Biochemist: Which surface does the binder cover on the ancillary SecYEG translocon subunit from a Coxiellaceae bacterium?

The target: MIDDLSDKEQIELFKKWWKQYGWSLLIAILVGLSLGYGWRYWHQSQNNLNVQASELYMQLASLEKPTNKQGQSLMAKLDKKYQATPYPSFAHLLLAKSAVDNNQLSDALTQLTWVQDYGRVDAFQTLAALRKARVLLAMKDYEKAHALLSTIKGKVYKGQVAMIQGDIYQAEGNIDQARKAYQSAQQALNDLGATDPLLAMKLAQLGQAHTHSDDA

The starting binder: MSEIKEELKAIIKKAREKKSSLSPEEKEEIKSQIISLREKIKKEFNLSEETANLAMILLIKFIKKAEDMPVPEIAKYIKDVKEYIILLKFL

Modelled complex:
């Protein structure tokens, strides 16, 4: 900036500068516009990737049995070409749910481990870990389920972790520890301003289980 | 869904404008708005309680991340969060 010069001298320096660098200024504007449109085009290309991955995911989700050959082909394409999107993680979570529904618990662990290891979003990696702990509970592998839950960090997950810990303790027959875990889960949800009617039912059932046999 | 998007925008705007100057009452109001949003999402997408709680956790993390985002990025971020919540119904 040319400061402290007379008005006439400032105008003359600007005119000289413009004639000397006018083409350079125009080129700089064109480069700036090209970079701006280039950034916009790149962003639009990322949206197209999401649309394509979304379509493949919807095809997978629409299959009666997503573990079949067509589902495996869709999954392989998602994993290979669309890792920049969240849809491979959702697809692996879908396959894990299908495996659990078919009592293929080992296969469910494999799918959830993929999301844990390669998921692009921390929340989905943690969701996979929480689901993995429930699968380990269903396999009655209580030690591994407890160990996995102990690796989950973050205040926002405290309620979910404690809920699953309660379910594990209850399955172990450790009723006092189950009650404490469910109370911790309730407190953690309350700290987030949430409630969970299922949690209140589990606490009530543990009180009834101390005096009576019941069903959940 | 447009109601859920507008409510999320309002929560993010309030959190960004007030940040560390939020009173305890304002923090409780934001918590209440998040819980209200959770219930609308649960009802709209027919989620289980566990899945609805996960959706709420996702919202809390995204709201906190949005506190420091440049304003032009927030609209795309809200759209992405909305899409992720919709996909939770398949889990």
């Amino acid at each position: 900036m040319i400061d402290d010069l007379s008005d006439k001298e400032q105008i003359e320096l600007f005119k000289k500068w413009w004639k000397q660098y006018g083409w350079s200024l125009l080129i700089a504007i064109l480069v700036g516009l090209s970079l701006g449109y280039g950034w916009r085009y790149w962003h639009q290309s990322q949206n197209n990737l999401n649309v394509q991955a979304s379509e493949l995911y919807m095809q997978l989700a629409s299959l009666e049995k997503p573990t079949n050959k067509q589902g495996q082909s869709l999954m392989a394409k998602l994993d290979k070409k669309y890792q920049a999107t969240p849809y491979p993680s959702f697809a692996h979570l879908l396959l894990a749910k299908s495996a659990v529904d078919n009592n293929q618990l080992s296969d469910a662990l494999t799918q959830l481990t993929w999301v844990q290891d390669y998921g692009r979003v921390d929340a989905f990696q943690t969701l996979a870990a929480l689901r993995k702990a429930r699968v380990l509970l269903a396999m009655k592998d209580y030690e591994k389920a407890h160990a996995l839950l102990s690796t989950i960090k973050g205040k926002v997950y405290k309620g979910q972790v404690a809920m699953i810990q309660g379910d594990i303790y209850q399955a172990e027959g450790n009723i006092d520890q189950a009650r404490k875990a469910y109370q911790s889960a309730q407190q953690a949800l309350n700290d987030l301003g949430a409630t969970d009617p299922l949690l209140a039912m589990k606490l009530a059932q543990l009180g009834q289980a101390h005096t009576h046999s019941d069903d959940a | 869904m447009s109601e859920i998007k507008e409510e999320l925008k309002a929560i993010i705007k309030k959190a960004r404008e007030k940040k560390s100057s939020l009173s305890p009452e304002e923090k409780e109001e934001i918590k209440s708005q998040i819980i209200s949003l959770r219930e609308k999402i649960k009802k709209e997408f027919n989620l289980s309680e566990e899945t609805a709680n996960l959706a709420m956790i996702l919202l809390i993390k995204f709201i906190k991340k949005a506190e420091d985002m440049p304003v032009p990025e927030i609209a795309k971020y809200i759209k992405d969060v909305k899409e992720y919540i919709i996909l939770l119904k398949f889990l």

Structural biologist: A mostly helical face, running from target Y57 and F90 past F124, L127 and R131 to Y157 and the loop around A194. None of these binders has been made or assayed, so structures and outcomes alike are predictions.

Biochemist: Binder L58 rests on target A123, while L91 touches target L93 and hydrogen-bonds to R131 through its backbone. True or false: L58I+L91R would boost predicted affinity.

Structural biologist: False; it falls sharply, with no reliable pose. Arginine beside target R131 may be repelled, but either mutation could be responsible.

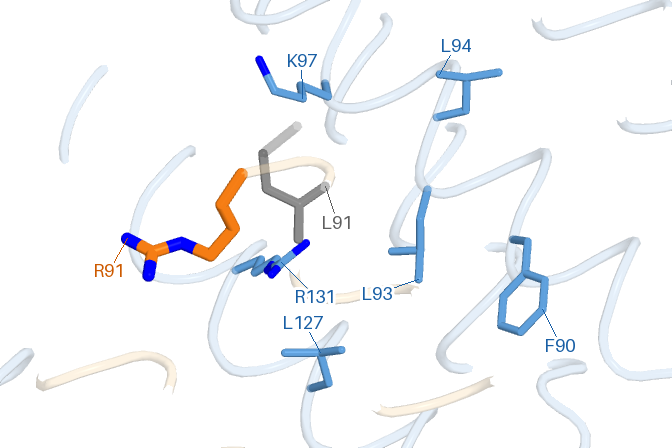
Binder L91R near target L93 and R131, with the old side chain gray, the new orange and target residues blue. Only one of the repeated predictions is pictured each time, with dashes for its possible hydrogen bonds; the text follows the consensus of the predictions, so the two can differ.

Biochemist: Binder E50 pairs with target R134 and hydrogen-bonds to Q160, L54 touches target L127 and Q160, and I57 meets V156, Y157 and Q160. I only have budget for improvements. Does E50H+L54I+I57K qualify?

Structural biologist: It doesn't; predicted binding plunges, and no convincing complex forms. Removing a salt bridge and putting charge on a nonpolar patch are both plausible causes.

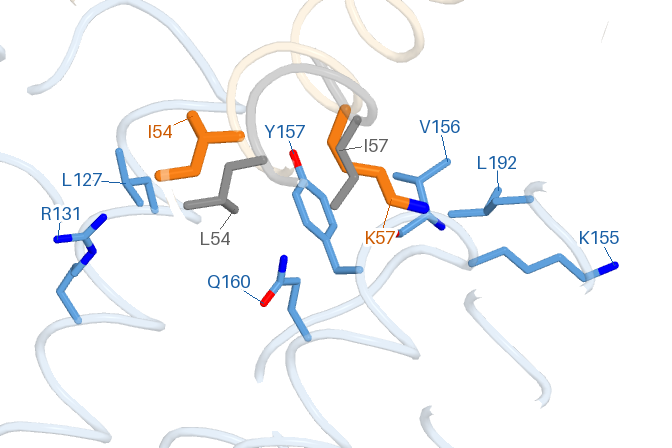
Binder L54I+I57K near target L127, V156, Y157 and Q160.

Biochemist: Binder Y84 lies against target P86, F90 and F124. Is the interaction likely to be reinforced by Y84N?

Structural biologist: No, likely undermined, and the pose becomes uncertain. Small, polar asparagine probably cannot replace a ring among those nonpolar residues.

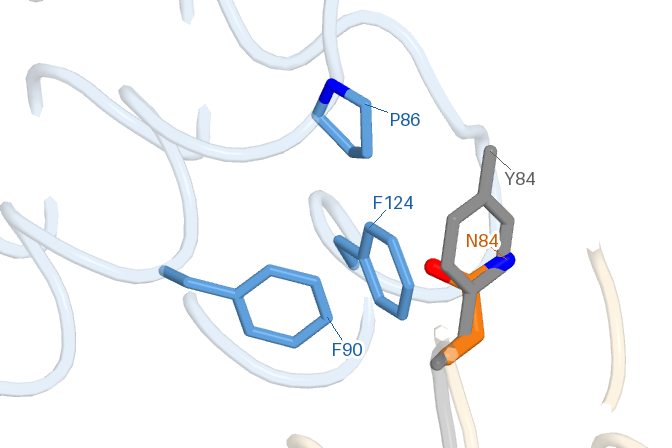
Binder Y84N near target P86, F90 and F124.

Biochemist: Binder K9 has no lasting target contact, and L91 meets target L93 and R131. True or false: K9R+L91I would raise affinity.

Structural biologist: True, predicted affinity rises, making this the current lead. I91 keeps those contacts and adds target F90, though some packing elsewhere goes. R9 stays uninvolved, so isoleucine's fit is the likelier cause, although it isn't isolated.

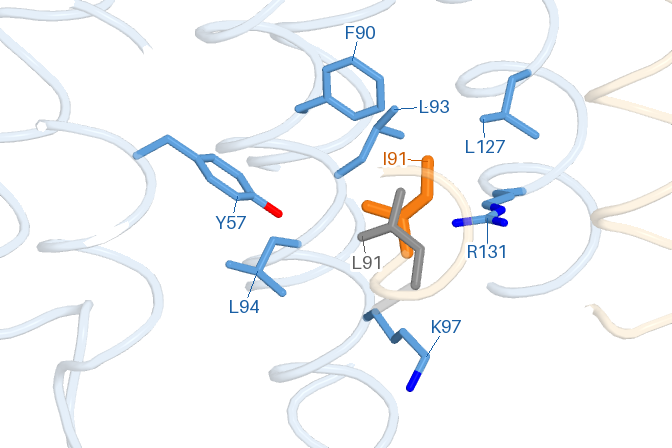
Binder L91I near target F90, L93 and R131.

Biochemist: In that lead, binder D80 and Y84 hydrogen-bond to target N50, Y84 also touches target P86, Y87 and F90, and I91 sits as you describe. Is D80S+Y84N+I91D worth my budget?

Structural biologist: It isn't; modelled binding drops steeply, leaving no trustworthy pose. Y84N already hurts alone, and aspartate probably suits the leucine-lined pocket poorly.

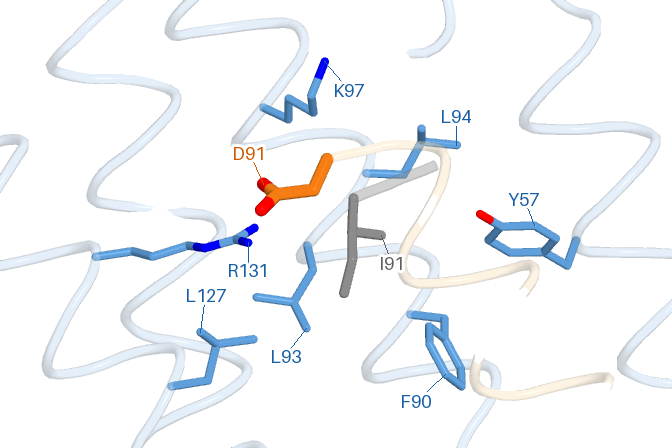
Binder I91D near target F90, L93, L94 and R131.

Biochemist: Binder L54, in the third helix, now touches only target L127. Is L54F likely to reinforce the interaction?

Structural biologist: Yes, likely reinforced, and it joins the current lead. F54 reaches target A123, F124 and L127, while binder Y84 picks up target V121 and F124. The larger ring seems to fill spare nonpolar space.

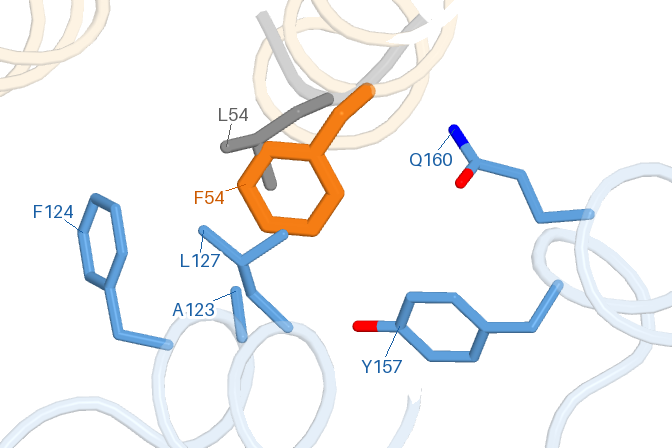
Binder L54F near target A123, F124 and L127.

Biochemist: Binder M56 leans on target L192 and A194. True or false: M56F would boost affinity.

Structural biologist: False; predicted affinity goes down. F56 keeps both partners, but binder I60 loses target L192. The rigid ring may accommodate its neighbours less easily in this background.

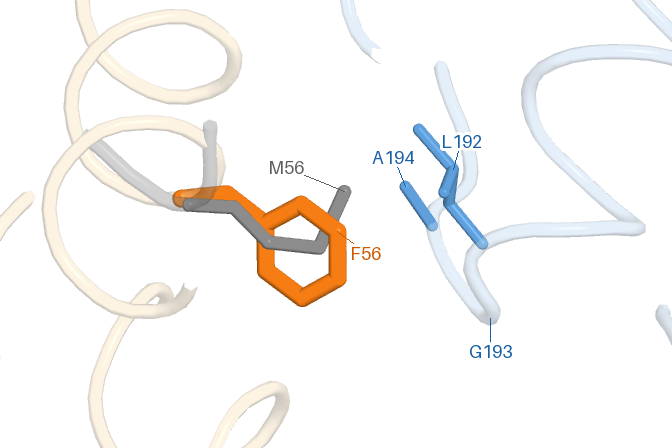
Binder M56F near target L192, G193 and A194.

Biochemist: Binder T51 grazes target R131, M69 has no regular partner, and E83 hydrogen-bonds to target Y87. Does T51L+M69A+E83K qualify as an improvement?

Structural biologist: It qualifies; predicted binding goes up, and all three carry forward. L51 brushes target L127 and R131, K83 brushes N50 and Y87, and A69 stays clear. Binder E50 switches its salt bridge from target R134 to R131, which may help, but no single mutation can claim the gain.

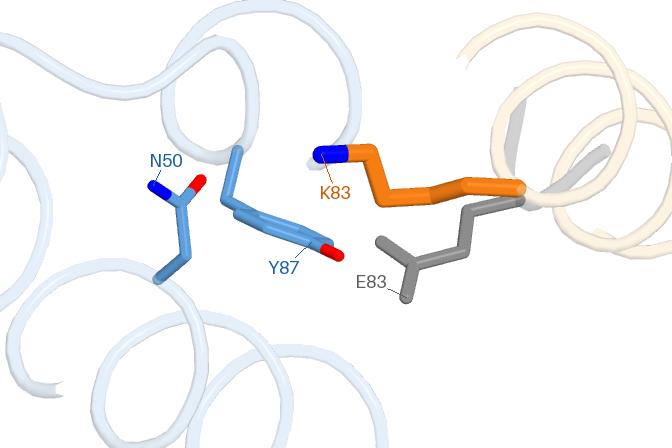
Binder E83K near target N50 and Y87.

Biochemist: Binder M56 still meets target L192 and A194, and the binder's F90 covers target Y57, M58 and A61. Would M56F+F90V reinforce the interaction?

Structural biologist: No, it is likely badly undermined. F56 retains only target L192, and V90 only Y57. Valine looks too short for that patch, though M56F may share the blame.

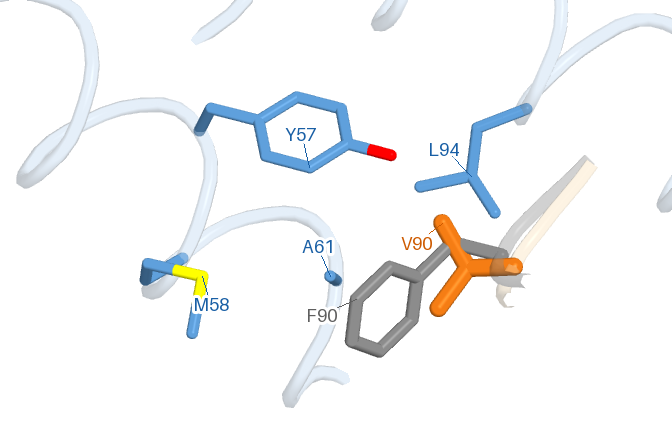
Binder F90V near target Y57, M58 and A61.

Biochemist: Binder E49 sits near the like-charged target D196, while I91 touches target L93 and L94 and bonds to R131. True or false: E49D+I91T would raise affinity.

Structural biologist: False; computed affinity falls a long way. D49 still faces that negative charge. T91 hydrogen-bonds to target R131 but loses L94, and binder K31, M56 and F90 each lose a contact. Weaker nonpolar packing at the binder's tip may contribute.

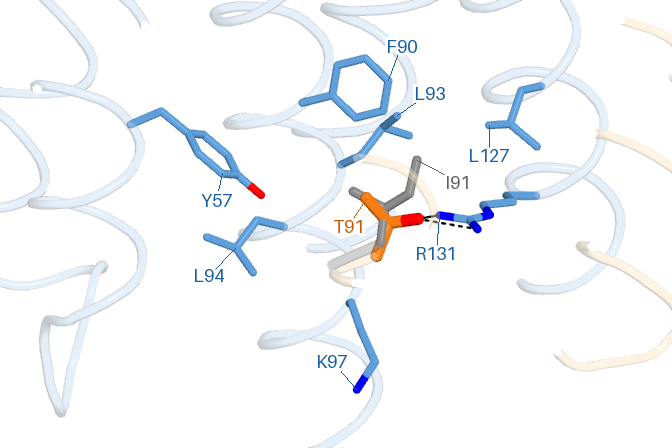
Binder I91T near target L93, L94 and R131.

Biochemist: Binder L88, in the fourth helix, rests against target F124. Does L88K earn a place in my budget?

Structural biologist: It doesn't; predicted binding collapses, with no dependable pose. Lysine probably buries a charge where leucine gives a hydrophobic fit.

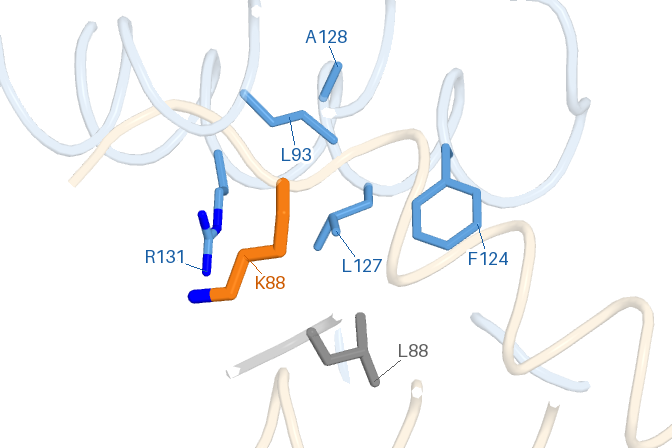
Binder L88K near target L93, F124, L127 and R131.

Biochemist: Binder I35 touches target G193, E39 makes no stable contact, and K61 skims target D122, A123 and Y157. Is I35V+E39D+K61L likely to reinforce the interaction?

Structural biologist: Yes, likely reinforced, so this becomes the current lead. V35 meets both target G193 and A194, L61 skims A123, V156 and Y157, and D39 remains unengaged. Valine may nestle better against the loop and leucine may suit its nonpolar neighbours, but their effects aren't separable.

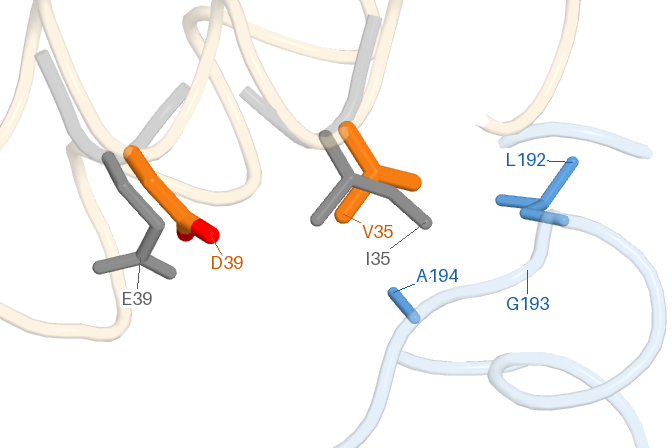
Binder I35V+E39D, with target L192, G193 and A194.

Biochemist: Binder Y84 now spans target P86, F90, V121 and F124. True or false: Y84A would boost affinity.

Structural biologist: False; predicted affinity drops heavily. A84 keeps only target F124, while binder L88 loses F124 and I91 loses L94. A regained hydrogen bond from binder E50 to target Q160 doesn't compensate. As with asparagine, the missing ring seems to matter.

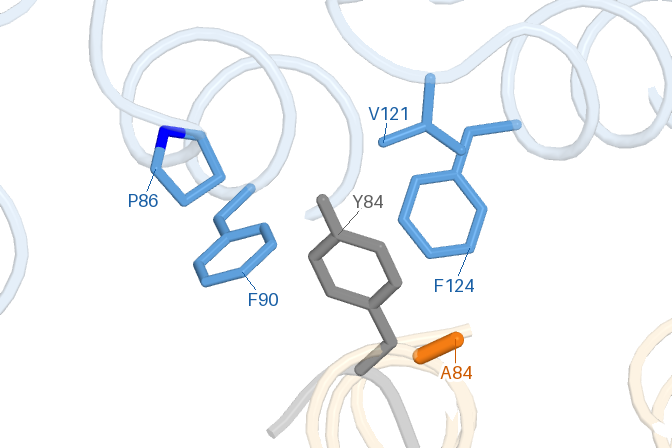
Binder Y84A near target P86, F90, V121 and F124.

Biochemist: Binder M56 lies on target L192 and A194, and F62 has no persistent target contact. Does M56F+F62L qualify for my budget?

Structural biologist: It doesn't; predicted binding is about flat, so the lead stands. F56 keeps both partners and L62 gains none. Binder N53 picks up target Q160, while V35 loses G193. The earlier cost of M56F apparently depends on context.

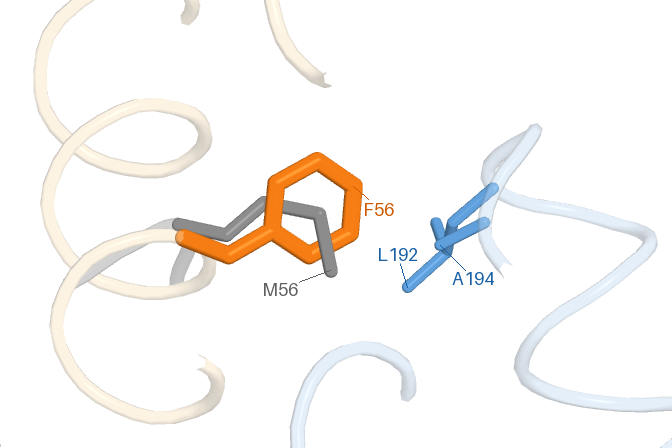
Binder M56F near target L192 and A194.

Biochemist: Neither binder N46, in a loop, nor F62 consistently touches the target. Would N46G+F62L reinforce the interaction?

Structural biologist: No, it is likely severely undermined. Neither new residue engages the target, yet the pose shifts, with binder V35 losing target A194 and I91 losing L94. Glycine might loosen the loop, but that is a guess.

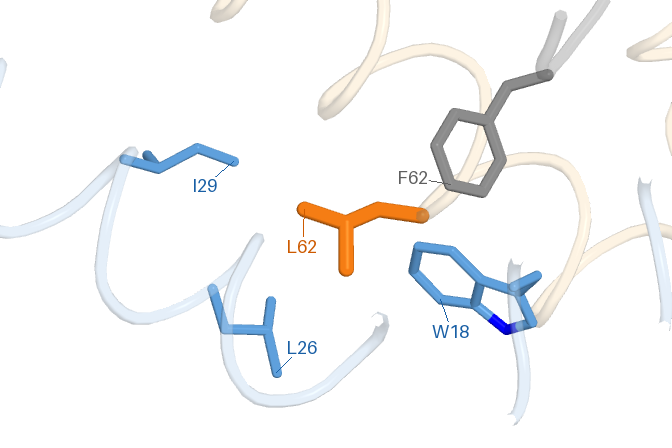
Binder F62L, with target W18, L26 and I29.

Biochemist: Binder V71, in the fourth helix, has no sustained target contact either. True or false: V71D would raise affinity.

Structural biologist: False; predicted affinity plummets, and no credible pose remains. Interface contacts don't explain this; the charge may disturb the binder's own fold.

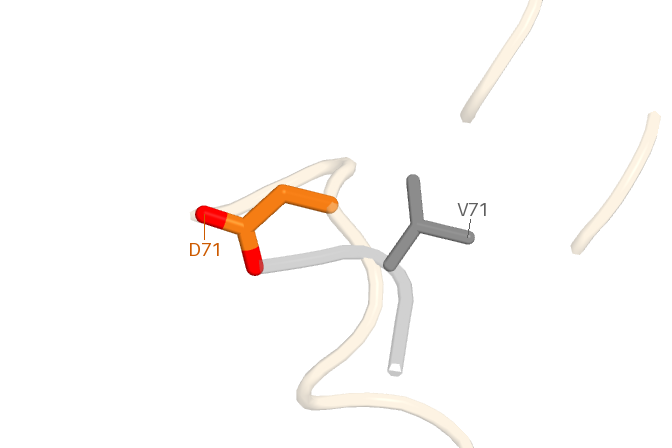
Binder V71D, with no target residue close enough to draw.

Biochemist: Which design comes out best?

Structural biologist: The lead from the I35V+E39D+K61L step, which also carries K9R+L91I, L54F and T51L+M69A+E83K. It is predicted to bind far better than the start, with a confidently modelled interface.

Its sequence: MSEIKEELRAIIKKAREKKSSLSPEEKEEIKSQIVSLRDKIKKEFNLSEELANFAMILLILFIKKAEDAPVPEIAKYIKDVKKYIILLKFI

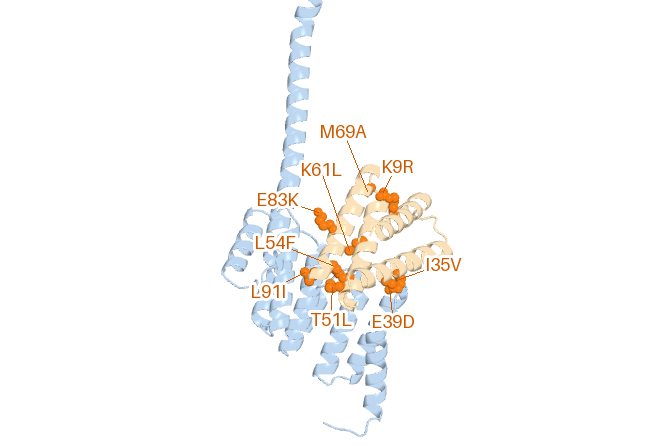
The final complex, with the target pale blue, the binder pale orange and side chains that differ from the start as orange spheres.

Biochemist: So what does this target want from a binder?

Structural biologist: The predictions favor broad hydrophobic coverage. Around target F124, that means aromatic rings at binder positions 54 and 84 and leucine at 88, the positions where single mutations argue most clearly. Nearby, binder L87 covers target Y57, Y87 and F90, and I91 fits against L93 and L94. Binder I57 meets target V156 and Y157, while V35, M56 and I60 hold the stretch from target L192 to A194. Polar links complete the interface: binder E50 to target R131, the backbone of I91 to that same arginine, and binder K31 to the backbone of target D191.

They argue against shrinking binder Y84 or putting charge at 88 or 71, and phenylalanine at 56 brings no gain. On weaker evidence from combined mutations, they also disfavor lysine at 57, a small residue at 90, polar or charged ones at 91, and glycine at 46.